Substitutions in a minibinder against a bacterial group II intron reverse transcriptase/maturase

Target sequence: MDNANPFCIAKRDVWDAYKRVRANHGAAGVDGQSIEQFEEDVEHNLYRLWNRLCSGSYFPPPVRRVDIPKDEKSTRPLGIPTVCDRIAQTVATR

Starting binder, 66 residues: MSPEEVFFMMTELDSEFERRYGRRHNRRLGRKFGEVKERVDVLSLSRDEARRIFEEAYERAVRELQ

Modelled complex:
């Protein structure tokens, strides 16, 4: 896969990564796009992501910071990546 | 046609070009080609229109970098 073309990301890896992110669900990131909204145009969204990964033009957006309960009176920050970036990170861990 | 089939159909056109030119492909050429494809909404075009644009974009990128 990674030796057929120097910057070529396998198309199947992108699709498989999307399926994993879909199965795990999760909240939207800073762009407010839920997995359900991503899925409304999934073929276009994945093609754009795949093309950007292959061309080296993918720029991950910042995470969305939310405070979650830690104890009765304390919270801790959690960073929520966008759906698109969760897919990109999943591709990278393969 | 399902979204999965559409996605793989469009990436199959890219694969055709990678097979044809892949041994001469490099990071700068790939980035240049990708930039052209970003300006064109490939998934809204017919297959023949997309092929024509891919051919022109690739040939232009080769000329500009070599």
């Amino acid at each position: 896969m990674d030796n057929a073309n120097p910057f070529c990301i396998a198309k199947r890896d992108v699709w498989d990564a999307y399926k994993r992110v879909r199965a795990n669900h999760g909240a939207a990131g800073v762009d407010g796009q839920s997995i359900e909204q991503f899925e409304e145009d999934v073929e276009h969204n994945l093609y754009r992501l795949w093309n950007r990964l292959c061309s080296g033009s993918y720029f991950p957006p910042p995470v969305r910071r939310v405070d979650i309960p830690k104890d009765e009176k304390s919270t801790r920050p959690l960073g929520i990546p966008t759906v698109c970036d969760r897919i990109a990170q999943t591709v990278a861990t393969r | 046609m399902s979204p999965e089939e559409v996605f793989f159909m469009m990436t199959e056109l890219d694969s055709e070009f990678e097979r044809r030119y892949g041994r001469r492909h490099n990071r700068r050429l790939g980035r240049k080609f990708g930039e052209v494809k970003e300006r064109v909404d490939v998934l809204s075009l017919s297959r023949d229109e997309a092929r024509r644009i891919f051919e022109e974009a690739y040939e232009r990128a080769v000329r500009e970098l070599q």

The site on this reverse transcriptase/maturase was mostly helical, with hydrophobic and aromatic residues (V14, W15, L46, Y47, W50) alongside polar and charged ones (K11, R12, E43, H44, N51). The starting binder laid its first helix across this surface and made further contacts through its second. All structures here were modeled, and the binding outcomes were predicted from them, not measured. Each step was made on the incumbent, the best design up to that point, and compared with it.

Step 1 was R31K in the binder's second helix, and predicted affinity stood level with that of the starting design. The arginine had only grazed target S55 and G56, and the lysine found no lasting partner, so there was probably little to gain or lose. R31 stayed.

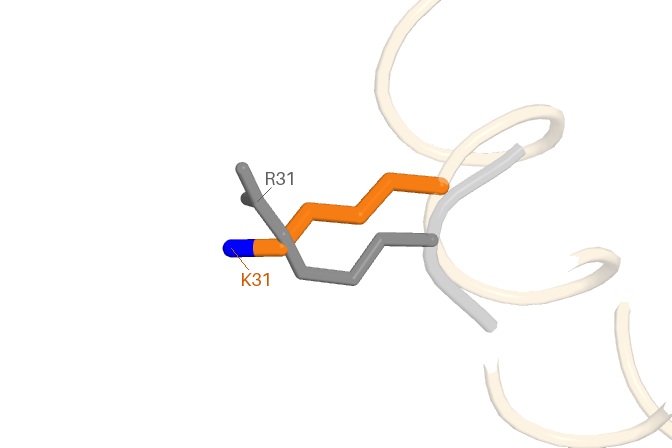
R31K, with the old binder laid onto the new pose, the old side chain gray and the new one orange; target residues, blue in other close-ups, are too distant to be drawn. Only one of the repeated predictions is pictured each time, with dashes for its possible hydrogen bonds; only those that persist from model to model count as bonds in the text.

With G30V in step 2, the binder was predicted to hold the target about as firmly. Glycine, also in the second helix, had brushed target S55, and valine rested against it more fully. That small contact brought no clear benefit, and the substitution was not kept.

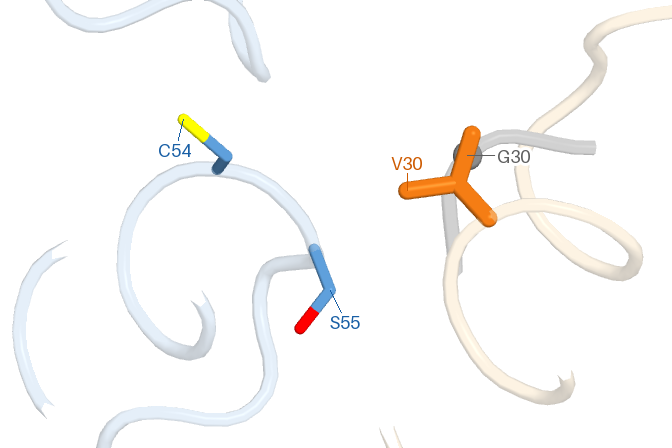
G30V beside target C54 and S55.

With F7L in step 3, predicted binding weakened. From the first helix, binder F7 had nestled among target K11, V14, W15, E43, L46, Y47 and W50, whereas the variant could not be placed reliably. Leucine is hydrophobic too, but presumably could not fill the space the ring had occupied.

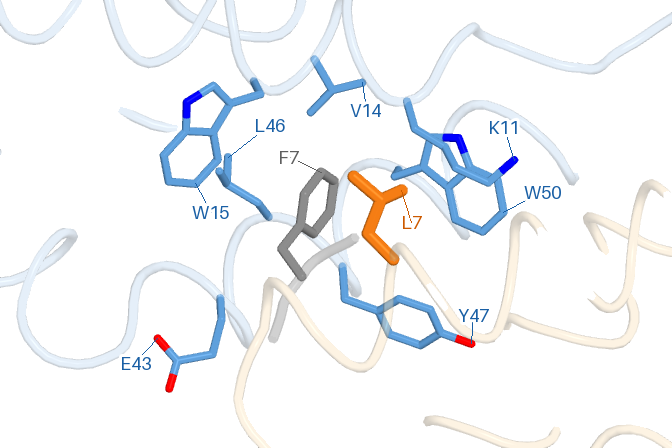
F7L laid onto the earlier pose, among target K11, V14, W15, E43, L46, Y47 and W50.

Step 4 combined E4I and M10F in the first helix, and computed affinity fell below the incumbent's. Binder E4 had leaned on target W15, and binder M10 on target Y47. The variant had no dependable binding position, and the loss could not be assigned to either substitution alone.

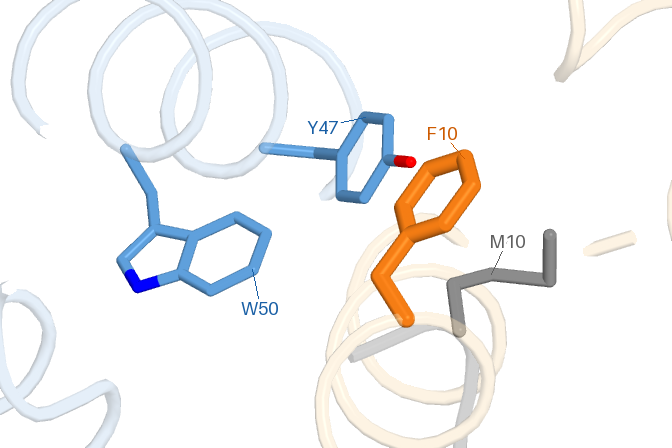
M10F laid onto the earlier pose, with target Y47 and W50.

With E18Y in step 5, the modeled binder held the target less firmly. This first-helix glutamate had made only glancing contact with target N5, and with tyrosine the binder's placement became uncertain. So slight an original contact did not explain the loss.

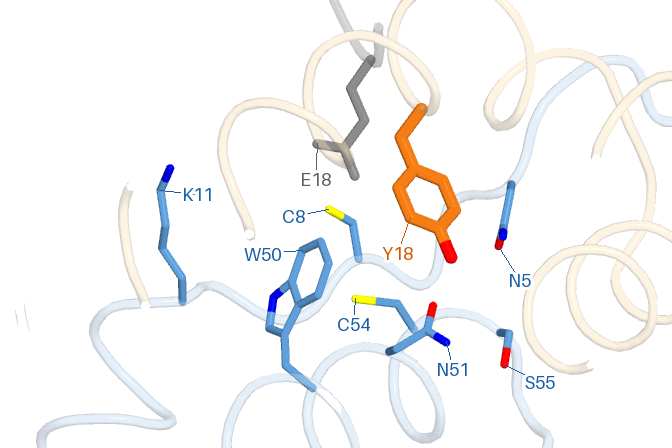
E18Y with target N5, C8, K11, W50, N51, C54 and S55.

With E4Q in step 6, predicted binding improved greatly, and this variant became the incumbent. Glutamine lay against target W15 as glutamate had, but the binder shifted. Its D14 gained a hydrogen bond to target N51, and its F33 reached target E43 and H44. Meanwhile binder P3 left target E43, binder T11 left target Y47, and binder K37 lost its hydrogen bond to target N51. A neutral amide may have suited the tryptophan better than a charge did, though the gain could also have come from the repositioning.

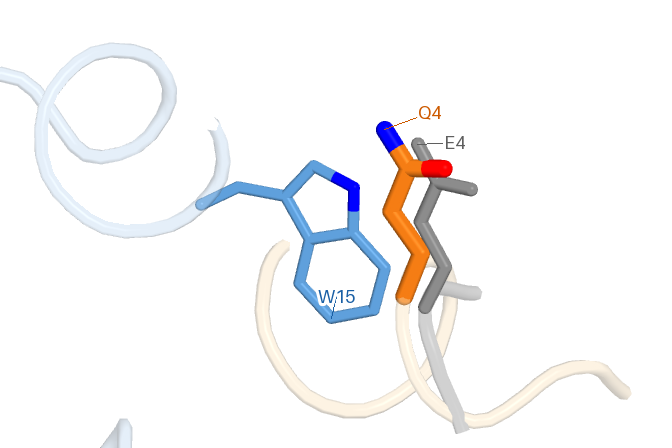
E4Q next to target W15.

Step 7 was F33L, and expected affinity was about level with the incumbent's. From the second helix, phenylalanine had touched target E43, H44 and Y47, while leucine kept only Y47. The ring's extra reach apparently added little, but F33 stayed.

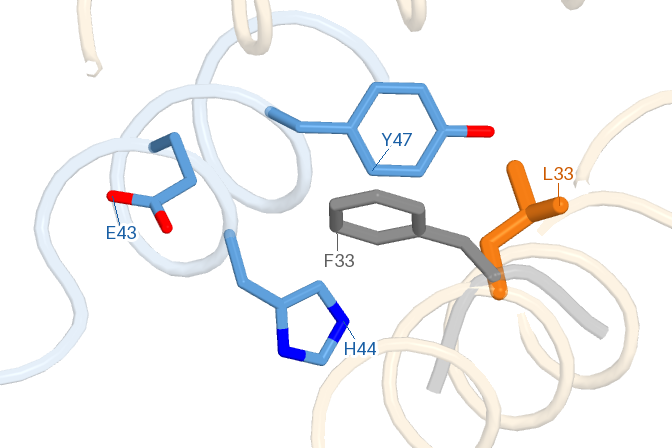
F33L with target E43, H44 and Y47.

With G30K in step 8, the binder was predicted to grip about as firmly as before. In the shifted complex, glycine had skimmed target H44 and Y47. Lysine settled against target Y47 and N51 but brought its positive charge near target R52, and binder F33 lost touch with target E43. These effects may have canceled, and lysine was not kept.

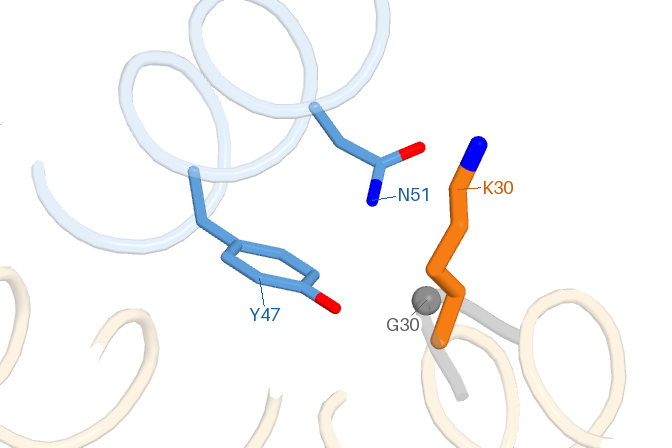
G30K beside target Y47 and N51.

With D14H in step 9, modeled binding improved, and H14 joined Q4 in the incumbent. Both side chains at this first-helix position hydrogen-bonded to target Y47 and N51 and lay against target Y47 and W50, so the contacts alone did not explain the gain. Plausibly, a mostly neutral ring was easier to bury beside aromatic residues than a carboxylate.

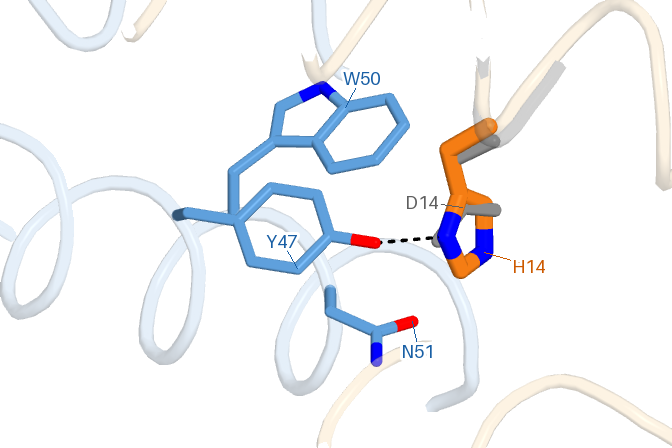
D14H with target Y47, W50 and N51.

Step 10 paired G30V with K37M, and predicted affinity rose above the incumbent's. Valine pressed against target Y47 and N51, which glycine had hardly reached. Farther along the second helix, methionine gave up lysine's salt bridges to target D41 and E43 and lay along target E43 and H44. Binder H14 also closed up against target N51, while binder N26 lost a backbone hydrogen bond to that residue and binder F33 left target E43 and H44. Nonpolar packing may have outweighed the lost polar bonds, but neither substitution was tested alone in this background. Both were carried forward.

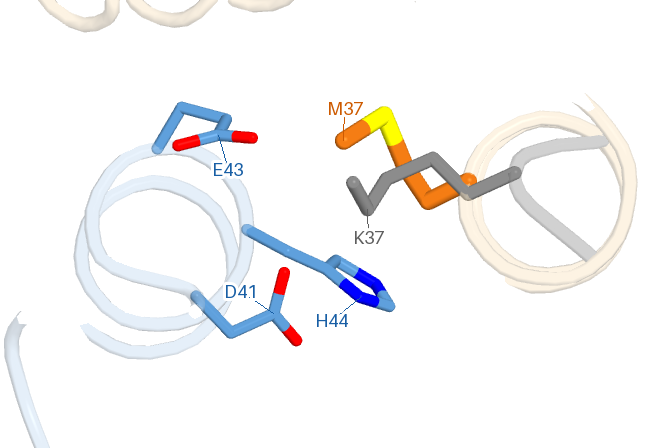
K37M with target D41, E43 and H44.

With F7E in step 11, the binder was predicted to hold the target far less firmly. Phenylalanine had still occupied the pocket around target W15, L46, Y47 and W50, and the glutamate variant found no convincing fit. Burying a charge in place of that ring was probably costly.

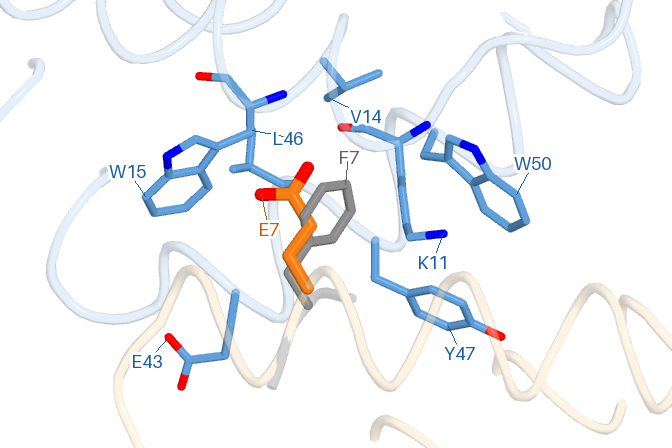
F7E laid onto the earlier pose, with target residues including W15, L46, Y47 and W50.

With F7M in step 12, computed binding weakened sharply, and no trustworthy complex emerged. Methionine kept the position nonpolar, but its flexible chain likely could not reproduce the broad contact between a flat ring and the pocket walls.

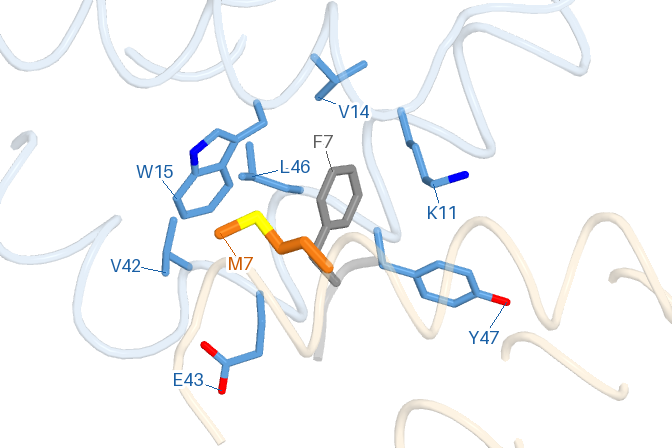
F7M laid onto the earlier pose, among target K11, V14, W15, V42, E43, L46 and Y47.

Step 13 was T11V in the first helix, and predicted affinity roughly matched the incumbent's. The similarly shaped side chains both sat against target K11 and W50, suggesting that the hydroxyl was dispensable. Binder H14 lost its hydrogen bond to target N51 at no evident net cost, and T11 stayed.

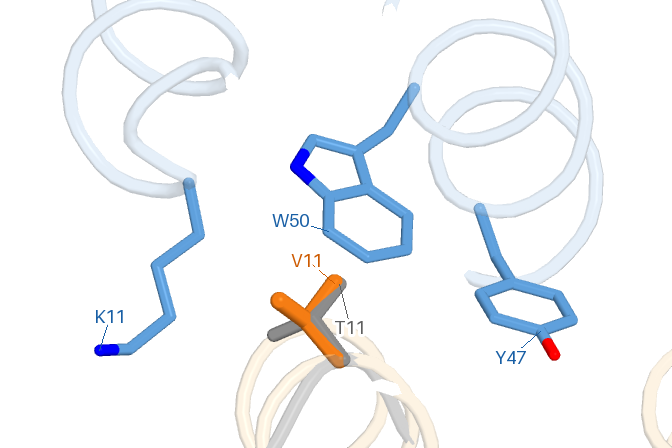
T11V with target K11, Y47 and W50.

With F7Y in step 14, the modeled hold on the target was much weaker, and the variant could not be positioned with any certainty. Tyrosine adds only a hydroxyl to phenylalanine, so the pocket may have lacked the room or a hydrogen-bond partner for it.

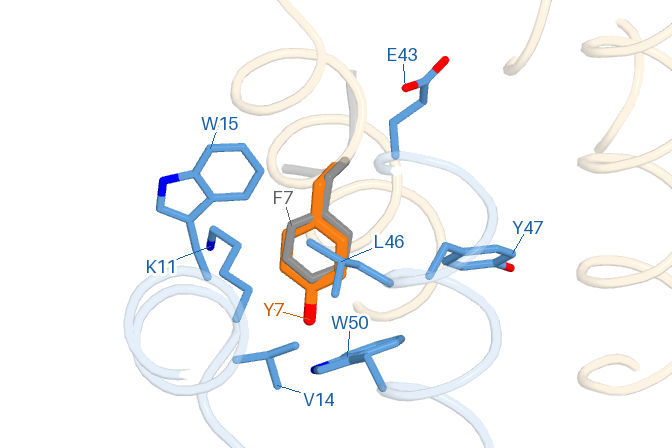
F7Y laid onto the earlier pose, with target residues including V14, W15, L46 and W50.

Step 15 repeated F7L on the current incumbent, and predicted binding weakened greatly. The binder adopted a different pose, with its L7 out of the pocket and against the target's own F7, I9, L53 and A92. This again suggested that leucine anchored the original site poorly.

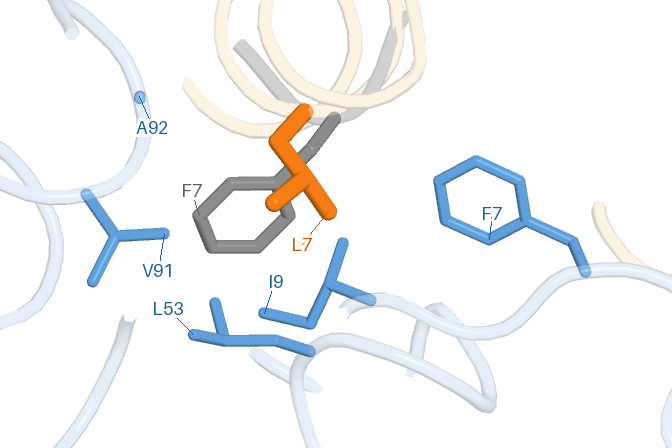
Binder F7L, with the old binder laid onto the new pose, beside target F7, I9, L53, V91 and A92.

Step 16 was M37H, and computed affinity stood about level with the incumbent's. Histidine preserved methionine's contacts with target E43 and H44 and added a hydrogen bond to that glutamate. The bond may merely have replaced one to water, and M37 was retained.

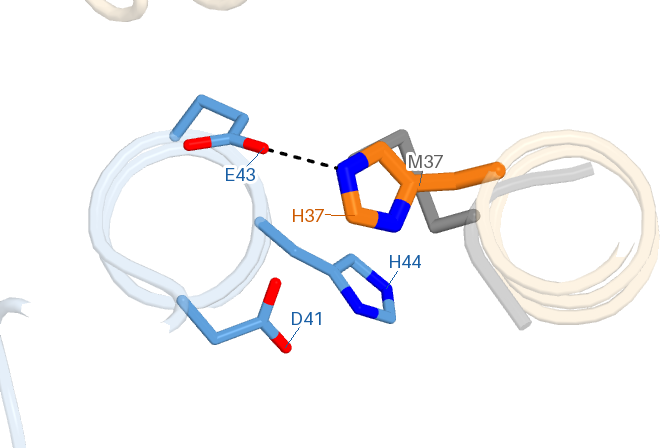
M37H with target D41, E43 and H44.

With R23M in step 17, the binder was expected to hold the target far less firmly. The second-helix arginine had rested on P6 in a target loop, whereas methionine made no persistent contact. Binder H14 also lost its packing against target N51. Arginine may have helped seat the helices, but these modest changes did not fully explain so large a drop.

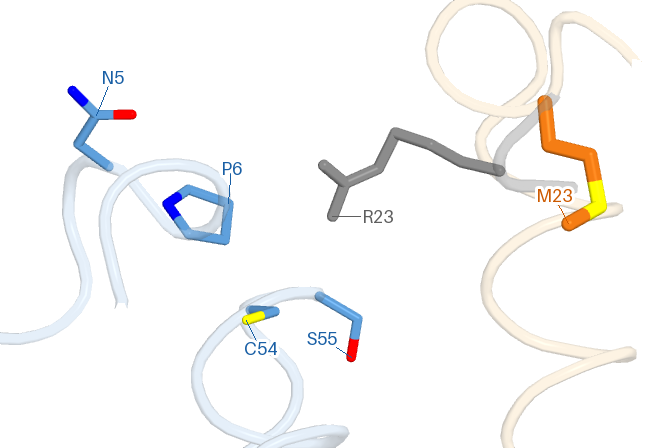
R23M with target N5, P6, C54 and S55.

The best design overall came from step 10 and carried E4Q, D14H, G30V and K37M. It was predicted to bind far better than the starting binder, with a confidently modeled interface in which its Q4 also hydrogen-bonded to target W15.

Final binder: MSPQEVFFMMTELHSEFERRYGRRHNRRLVRKFGEVMERVDVLSLSRDEARRIFEEAYERAVRELQ

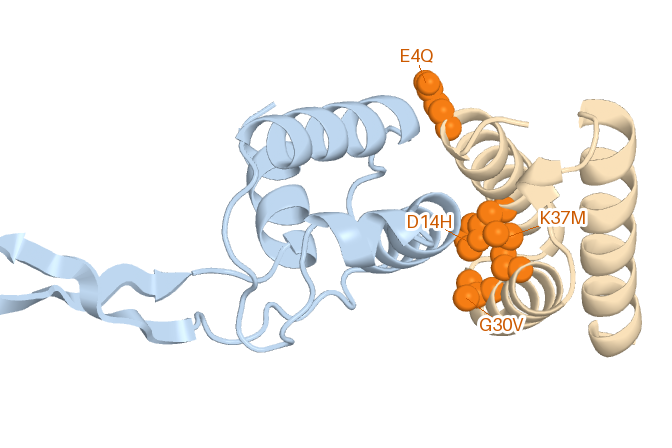
The whole final complex, with the target pale blue, the binder pale orange and the side chains that differ from the start as orange spheres.

For this target, the predictions favored a first helix anchored by phenylalanine at binder position 7, in the pocket around target V14, W15, L46, Y47 and W50. Binder F8, M10 and T11 packed nearby, and valine served equally at 11. Beside the target's aromatic residues, the predictions preferred glutamine at binder position 4 and histidine at 14 to the original acids. On the second helix they favored R23 near target P6, together with the pairing of binder V30 against target Y47 and N51 and binder M37 against target E43 and H44. Histidine at 37 did about as well, as did leucine at 33 in an earlier background. The binder changes they argued against were leucine, methionine, tyrosine or glutamate at 7, methionine at 23, tyrosine at 18, and the combination of E4I with M10F.